# A nanobody against a charged surface of loops and helices

A surface that mixes charges with small hydrophobic patches poses a problem of compensation: a binder that displaces water from its polar groups must offer them new partners while also fitting the nonpolar ones. Such a site occurs on this target, a histidine phosphatase family protein from a Chloroflexota bacterium.

Target sequence: MAIRAMVELYLVRHGNAKKLEGESYVTAPLTALGRQQADLTGAYLRAAGIGFDGYYASPLRRATAQARDGLQEMEYREIPATVAVELFARTGWLDGYYEKRAGQALWHPLLGRVSRALVEILRVHSQGRVAVVAHGGVISGVLAWYFPHERERWWHTTVGNCSITRLEIEATRARLGAVDELDHLGALREMAHARNYSFSSRSEGV

Starting nanobody: QVQLVESGGGLVQVGGSLRLSCVVSGSTFRYLVVGWYRQAPGKRREMVADILTPDIIEYAGSVKGRFTISRDNAKKTSYLQMNNVKPEDTGVYYCRLVGYDDYWGQGTQVTVSS

Modelled complex:
């Protein structure tokens, strides 16, 4: 068997989340649906025998709650402040929050933060399997970073809540294993791409 | 045991300024969102500002441009600088630490008078 100095990177978008009335998008928690999605994702990874040599999560609680509740058998590690934990999650990059927050185009700063975060993670892990619980816009940023000739495609791609995107990284290059895998969600996969879906259906997702 | 202690509330004239402080103990603080919430008489508690990092801050629309949230991780302290205050800013201001668990302070009264 050939020995490969390769990192398998599992990018997991946090589950469905909703801005609470009277609160900010920064503090938006997982919904009941989001917790179900997170639980199914963790159960799938355990049942498939997919173990991780490292876990990382955005410090926003919709990501850390999923990392703790859905991936609880593995060691949790906080993503450094320079990792894409800023408000460049799905809403920040492709909707009004990004434009409102910055007042200007911030797409190349996002790529800069994503690349620095990846460098930090890959510096710790020279090989093995690593999970990162992050945001839709961040996952698109990672794909745009590694596959720049398809950058327009990745800018306009939205991965679902609790989707799994897999990359195989050797040095500075990546091979795409999967994008937006949702089968582990079973019946709930139909709701992974529903905008702001919740049990009330009046929620706005982040 | 996590504790949040607000200070700096009091009486302030319309158009004036006030600075609130929240000291946190019993937590790492550094990687958690800290925020300021307020409750006016007869209303529900509402977000005023939340901060994770200097680059990740959100303000309520009613205070944007007038209030500034900041944090000092070494001192485990958050500040809310309230400038150009208005009568509608009157209420009890609560510090909140948002992580795996939610933690709230006891609140500090701000009263805006003409």
């Amino acid at each position: 068997m050939a020995i490969r100095a390769m990192v398998e990177l599992y990018l997991v978008r946090h589950g469905n989340a909703k801005k609470l009335e009277g609160e900010s998008y920064v503090t938006a928690p997982l919904t009941a649906l989001g917790r179900q999605q997170a639980d199914l994702t963790g159960a799938y990874l355990r049942a498939a025998g997919i173990g991780f040599d490292g876990y990382y999560a955005s410090p926003l609680r919709r990501a850390t709650a999923q990392a703790r509740d859905g991936l609880q058998e593995m060691e949790y590690r906080e993503i450094p402040a320079t990792v894409a934990v800023e408000l460049f999650a799905r809403t920040g990059w492709l909707d009004g929050y990004y434009e409102k927050r910055a007042g200007q185009a911030l797409w190349h700063p996002l790529l800069g933060r994503v690349s620095r975060a990846l460098v930090e993670i890959l510096r710790v892990h020279s090989q093995g399997r690593v999970a990162v619980v992050a945001h839709g816009g961040v996952i698109s940023g990672v794909l745009a970073w590694y596959f720049p000739h398809e950058r327009e495609r990745w800018w306009h791609t939205t991965v679902g809540n609790c989707s799994i995107t897999r990359l195989e990284i050797e040095a500075t290059r990546a091979r795409l294993g999967a994008v937006d895998e949702l089968d582990h969600l079973g019946a709930l996969r139909e709701m992974a791409h529903a905008r702001n879906y919740s049990f009330s259906s009046r929620s706005e997702g982040v | 045991q996590v504790q949040l202690v607000e200070s700096g509330g009091g009486l302030v004239q319309v158009g004036g300024s006030l600075r609130l402080s929240c000291v946190v103990s019993g937590s790492t603080f550094r990687y958690l969102v800290v925020g300021w919430y307020r409750q006016a008489p007869g209303k529900r508690r509402e977000m005023v500002a939340d901060i994770l990092t200097p680059d990740i801050i959100e303000y309520a629309g009613s205070v944007k441009g007038r209030f500034t949230i900041s944090r000092d991780n070494a001192k485990k302290t958050s500040y809310l600088q309230m400038n150009n205050v208005k009568p509608e800013d009157t209420g009890v201001y609560y510090c909140r630490l948002v992580g795996y668990d939610d933690y709230w302070g006891q609140g500090t009264q701000v009263t805006v008078s003409s």

Numbering runs sequentially along each chain, without antibody conventions. All structures here are computed, and the binding outcomes come from scoring those models, not from measurement.

At the outset, the binder's framework, Val33 of CDR1 and CDR2 meet the target's loop from Glu21 to Thr27, with CDR2 also reaching the target's Pro59 and Leu60. CDR3 faces the target's helical Arg61 and Arg68. Each candidate is compared with the parent sequence, the best design up to that point.

## CDR2 and its surroundings

The first candidate has aspartate in place of Thr53 and tyrosine in place of Asp55, and predicted binding is improved. Neither CDR2 position touches the target consistently before or after, so direct contacts do not explain the gain, and neither edit can be credited alone. Both pass into the parent sequence.

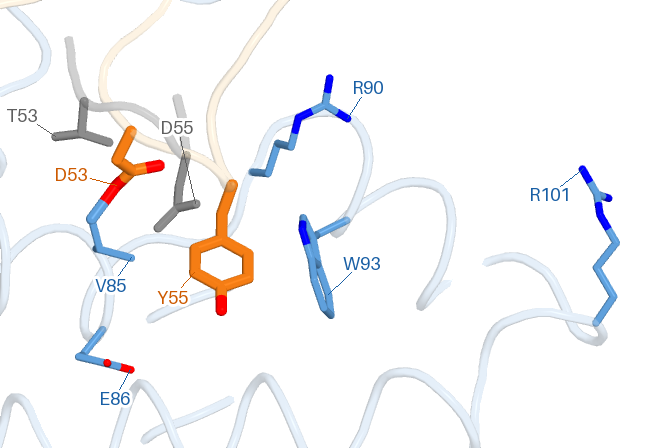
Asp53 and Tyr55 near the target's Val85, Glu86 and Arg90, with old side chains gray, new ones orange and target residues blue. Dashes in these pictures mark polar contacts in a single prediction; the discussion ignores those that don't recur across predictions.

Leucine in place of Asp50 is predicted to impair binding. The aspartate hydrogen-bonds to the target's Ser24, whereas leucine offers only nonpolar contact with the target's Val26 and Thr27. The binder's Glu58 picks up a hydrogen bond to the serine, but its Met47 loses contact with that loop. Position 50 appears to need a polar partner for the serine, and the aspartate stays.

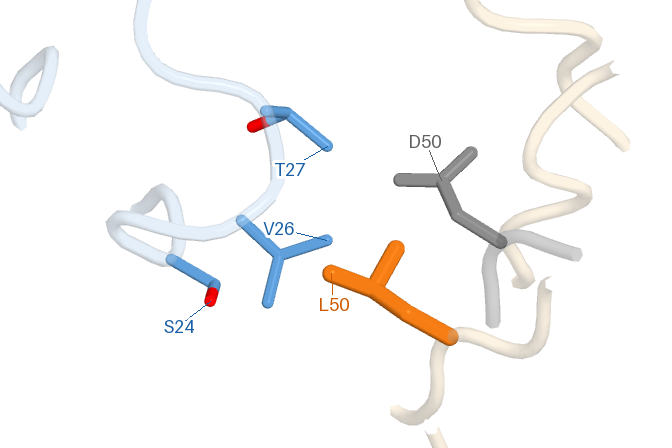
Leucine in place of Asp50, beside the target's Ser24, Val26 and Thr27.

With glutamate in place of Gly99, in CDR3, the candidate scores far below the parent sequence. The glycine only grazes the target's Arg61, and the edited binder cannot be placed reliably. An acid near arginine might seem attractive, but the loop may depend on glycine's small size or backbone freedom.

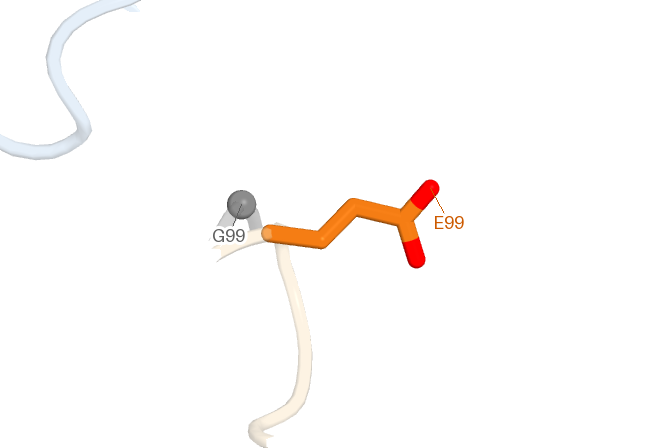
Glutamate in place of Gly99, overlaid on the parent pose, with no target residue close enough to draw.

Glutamate in place of Ile57 greatly reduces predicted binding. This CDR2 isoleucine has no lasting target contact, yet the model loses a dependable binding mode. Contacts offer no explanation; isoleucine may support the strand that presents the binder's Ile56 and Glu58.

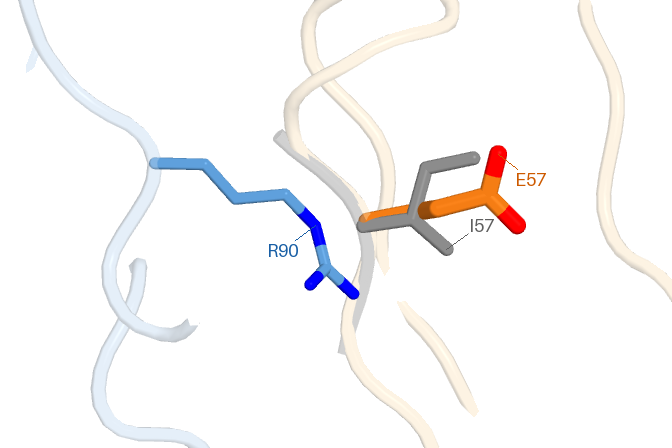
Glutamate in place of Ile57, overlaid on the parent pose near the target's Arg90.

Phenylalanine in place of Ile56, together with glycine in place of Arg96, also scores far lower. In the parent sequence, Ile56 rests against the target's Val26, and Arg96 of CDR3 forms a salt bridge with the target's Glu23. The candidate has no trustworthy pose. Either added bulk or lost charge could be responsible, and the pair is dropped.

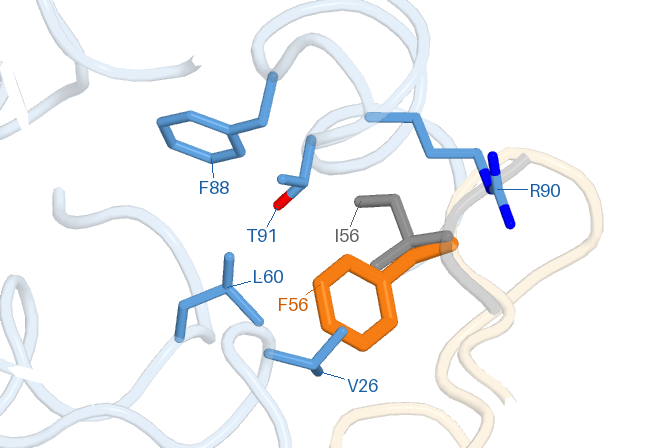
Phenylalanine in place of Ile56, overlaid on the parent pose near the target's Val26, Leu60 and Phe88.

## CDR3 and the helical face

Glutamate in place of Asp102 is predicted to improve binding greatly. The aspartate pairs with the target's Arg61 in the starting model, but holds no consistent contact in the current parent sequence. Glutamate makes that salt bridge, and the binder's Tyr37 gains contact with the target's Glu23. An extra methylene probably brings the same charge within comfortable reach of the arginine. This candidate becomes the parent sequence.

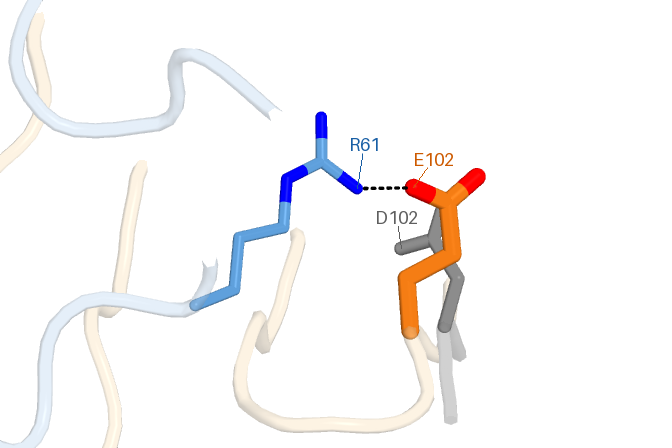
Glutamate in place of Asp102, with the target's Arg61.

The next candidate combines isoleucine in place of Leu52 with phenylalanine in place of Tyr100, and predicted binding falls sharply. Leu52 in CDR2 sits against the target's Pro59. Tyr100 in CDR3 lies along the target's Ala65, Arg68 and Asp69, hydrogen-bonding to the aspartate. No reliable complex emerges after the edits. Phenylalanine lacks the hydroxyl for that bond, but altered branching at position 52 may matter too.

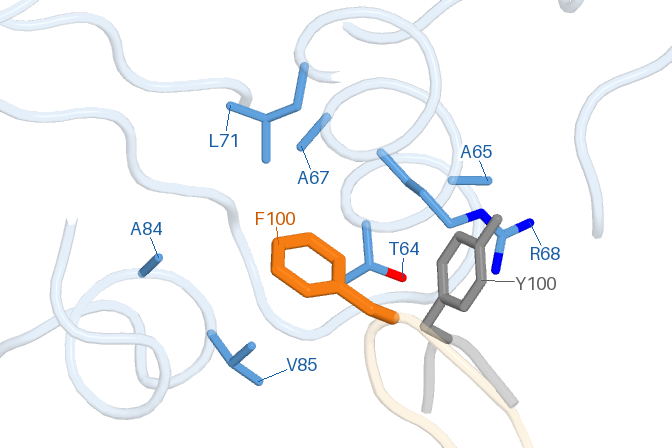
Phenylalanine in place of Tyr100, near the target's Thr64, Ala65 and Arg68.

Proline in place of Ile56 with leucine in place of Tyr100 scores below the parent sequence. The binder shifts: Pro56 merely brushes the target's Tyr98, giving up isoleucine's contacts with the target's Val26 and Phe88, and Leu100 moves to the target's Ala67 and Ile79. The hydrogen bond to the target's Asp69 disappears, as do the framework's bonds to the target's Glu21 and Gly22. The new contacts apparently fail to compensate, and neither edit is kept.

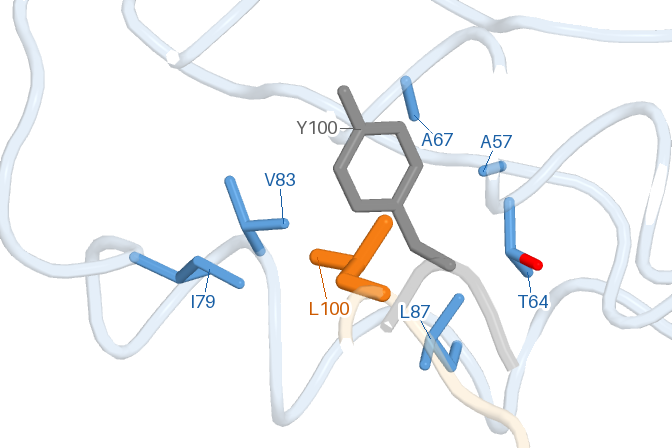
Leucine in place of Tyr100, with the old binder overlaid on the new pose, near the target's Thr64, Ala67 and Ile79.

## The CDR2 turn

Predicted binding is reduced by leucine in place of Asp53. The aspartate has no regular partner, while leucine reaches the target's Ala89, and the binder's Tyr31 gains contact with the target's Val85. Added contact thus brings no benefit, perhaps because this turn is better served by a polar side chain.

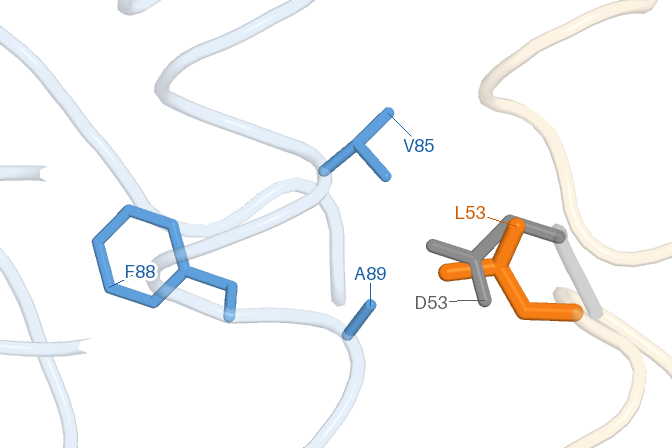
Leucine in place of Asp53, near the target's Val85, Phe88 and Ala89.

Isoleucine in place of Asp53 is likewise predicted to impair binding. It finds no stable contact, and the binder's Tyr55, which lies against the target's Arg113 in the parent sequence, loses that interaction. Both hydrophobic replacements fit the inference that aspartate helps indirectly, through turn shape or solvation, and it is retained.

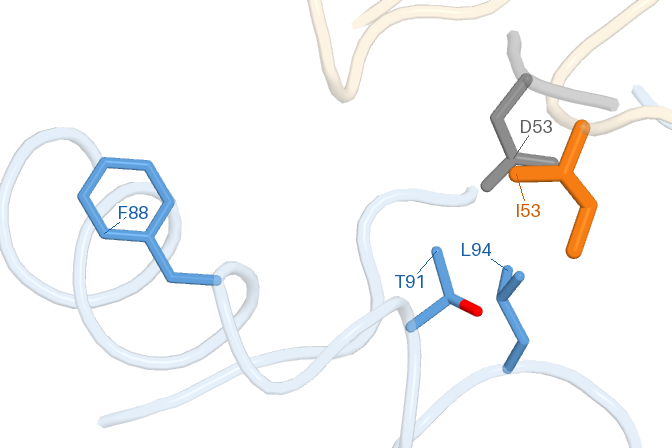
Isoleucine in place of Asp53, near the target's Phe88, Thr91 and Leu94.

## The Val26 patch and its borders

A candidate with tryptophan in place of Val33 and alanine in place of Tyr55 scores far below the parent sequence. Tryptophan keeps valine's contacts with the target's Val26 and Thr27, adds the target's Leu60 and hydrogen-bonds to the backbone of its Pro59. However, the pose shifts, separating the binder's Ile56 from the target's Val26, and Ala55 lacks tyrosine's contact with the target's Arg113. The bulky indole may pry the surfaces apart, though its effect is not isolated.

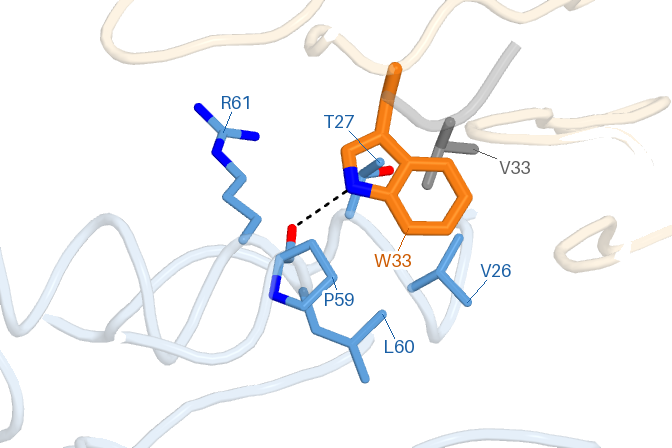
Tryptophan in place of Val33, among the target's Val26, Thr27, Pro59 and Leu60.

Isoleucine in place of Val33 reduces predicted binding. Both side chains meet the target's Val26 and Thr27, so the contacts do not explain the difference. Together with the tryptophan candidate, this suggests little room for anything larger than valine, which stays.

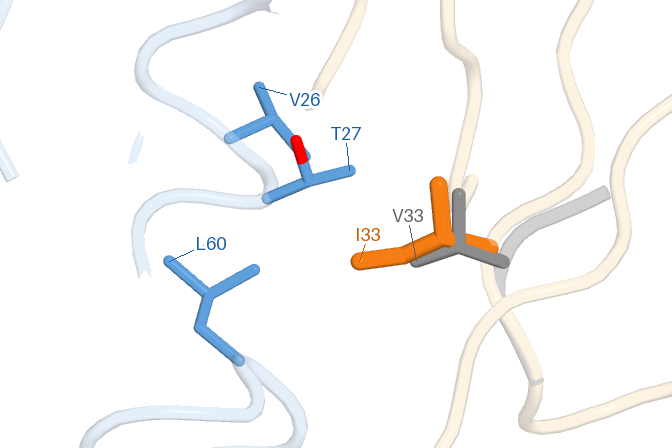
Isoleucine in place of Val33, beside the target's Val26, Thr27 and Leu60.

With phenylalanine in place of Tyr55, predicted binding is essentially unchanged. Contact with the target's Arg113 becomes marginal, suggesting that neither the hydroxyl nor a close fit there is critical. The parent sequence keeps tyrosine.

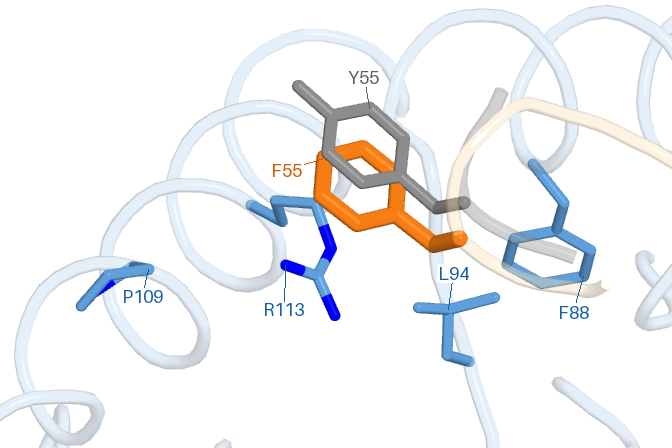
Phenylalanine in place of Tyr55, near the target's Phe88, Pro109 and Arg113.

Valine in place of Leu52 and tyrosine in place of Ile56 are together predicted to impair binding. Position 52 trades the target's Pro59 for its Val26, while position 56 keeps that valine but trades the target's Phe88 for its Thr91. The binder's Glu58 also loses its hydrogen bond to the target's Val26 backbone. The original aliphatic pair seems to fit better, and it remains.

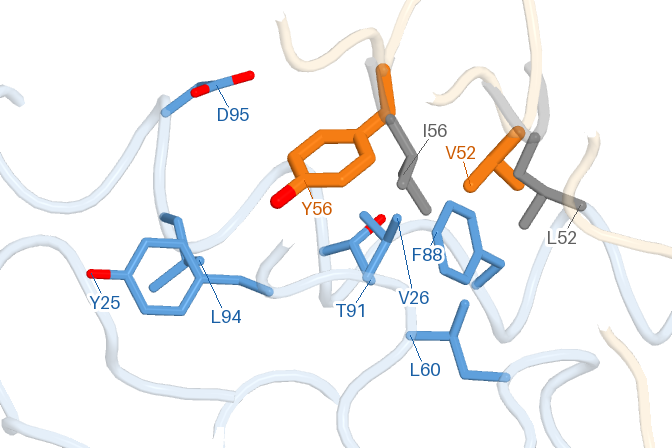
Valine in place of Leu52 and tyrosine in place of Ile56, near the target's Val26, Leu60, Phe88 and Thr91.

## Between the target's loop and Arg61

Leucine in place of Asp50, now paired with tyrosine in place of Val98, greatly reduces predicted binding. Asp50 normally hydrogen-bonds to the target's Ser24, and Val98 of CDR3 fits against the target's Thr27 and Arg61. The candidate's placement is uncertain. Leucine alone scored lower in an earlier parent sequence, and crowding by tyrosine may compound the loss.

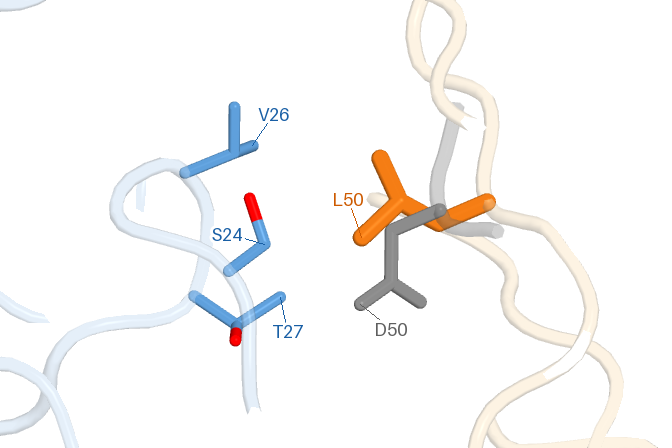
Leucine in place of Asp50, near the target's Ser24, Val26 and Thr27.

Methionine in place of Arg96 scores far below the parent sequence. Arginine bridges to the target's Glu23 while lying close to the like charge of the target's Arg61. Methionine would remove both attraction and repulsion, and the model finds no convincing pose. As the glycine-containing candidate also suggests, the salt bridge appears to outweigh the repulsion.

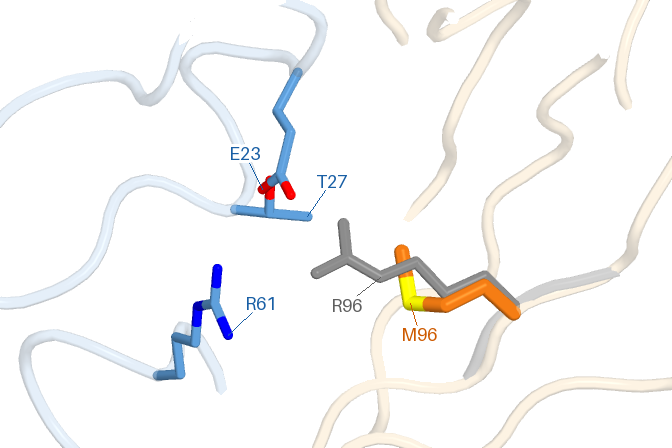
Methionine in place of Arg96, overlaid on the parent pose near the target's Glu23, Thr27 and Arg61.

## The CDR1 flank

Phenylalanine in place of Tyr31 leaves predicted binding about the same. Tyrosine only skims the target's Pro59, whereas phenylalanine settles against the target's Ala81 and Ala84. These peripheral contacts seem to add little, and the edit is not adopted.

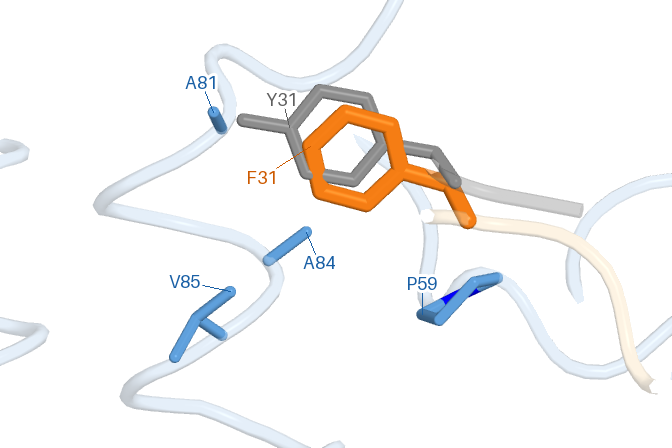
Phenylalanine in place of Tyr31, near the target's Pro59, Ala81, Ala84 and Val85.

Alanine in place of Tyr31 with tyrosine in place of Asp101 also scores level with the parent sequence. Ala31 meets the target's Val85, and Tyr101 in CDR3 lightly touches the target's Arg68, where aspartate had no consistent partner. Both positions appear tolerant, although opposing effects could cancel. The parent sequence stands.

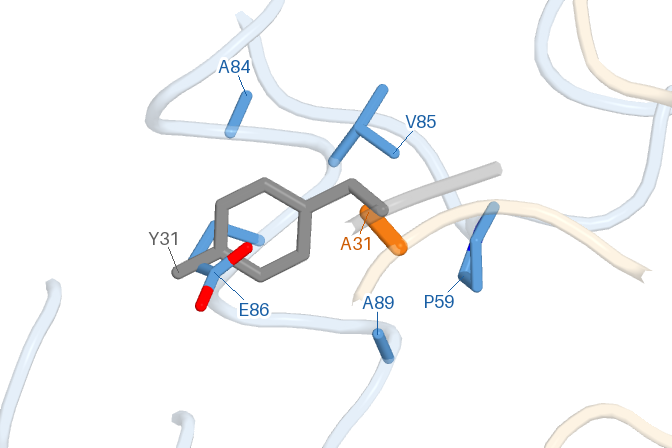
Alanine in place of Tyr31, near the target's Pro59, Ala84 and Val85.

## What the site favors

The best design carries Asp53, Tyr55 and Glu102. Its predicted binding is greatly improved over the start, and its interface is modelled with confidence.

Final nanobody: QVQLVESGGGLVQVGGSLRLSCVVSGSTFRYLVVGWYRQAPGKRREMVADILDPYIIEYAGSVKGRFTISRDNAKKTSYLQMNNVKPEDTGVYYCRLVGYDEYWGQGTQVTVSS

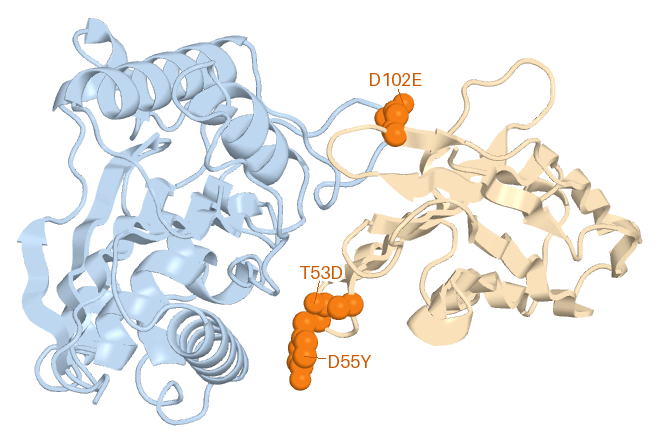
The whole final complex, with the target pale blue, the binder pale orange and side chains that differ from the start as orange spheres.

The predictions favor well-placed polar partners: the binder's Arg96 for the target's Glu23, Glu102 rather than aspartate for the target's Arg61, and Asp50 for the target's Ser24. The binder's Tyr100 supplies a ring and hydroxyl for the helix at the target's Asp69, though it is never edited alone. Also present, but untested, are bonds from the binder's Arg44, Met47 and Glu58 to the target's Glu21, Gly22 and the backbone of its Tyr25 and Val26, respectively.

Among these polar contacts, the models favor modest aliphatic side chains on the binder: Val33 and, on the evidence of paired edits, Leu52, Ile56 and Val98. Either tyrosine or phenylalanine serves at binder position 55, and position 31 is permissive. The predictions argue against enlarging the binder's Val33, neutralizing Arg96, making positions 50 or 53 hydrophobic, or placing glutamate at 57 or 99, even though those last positions hardly contact the target.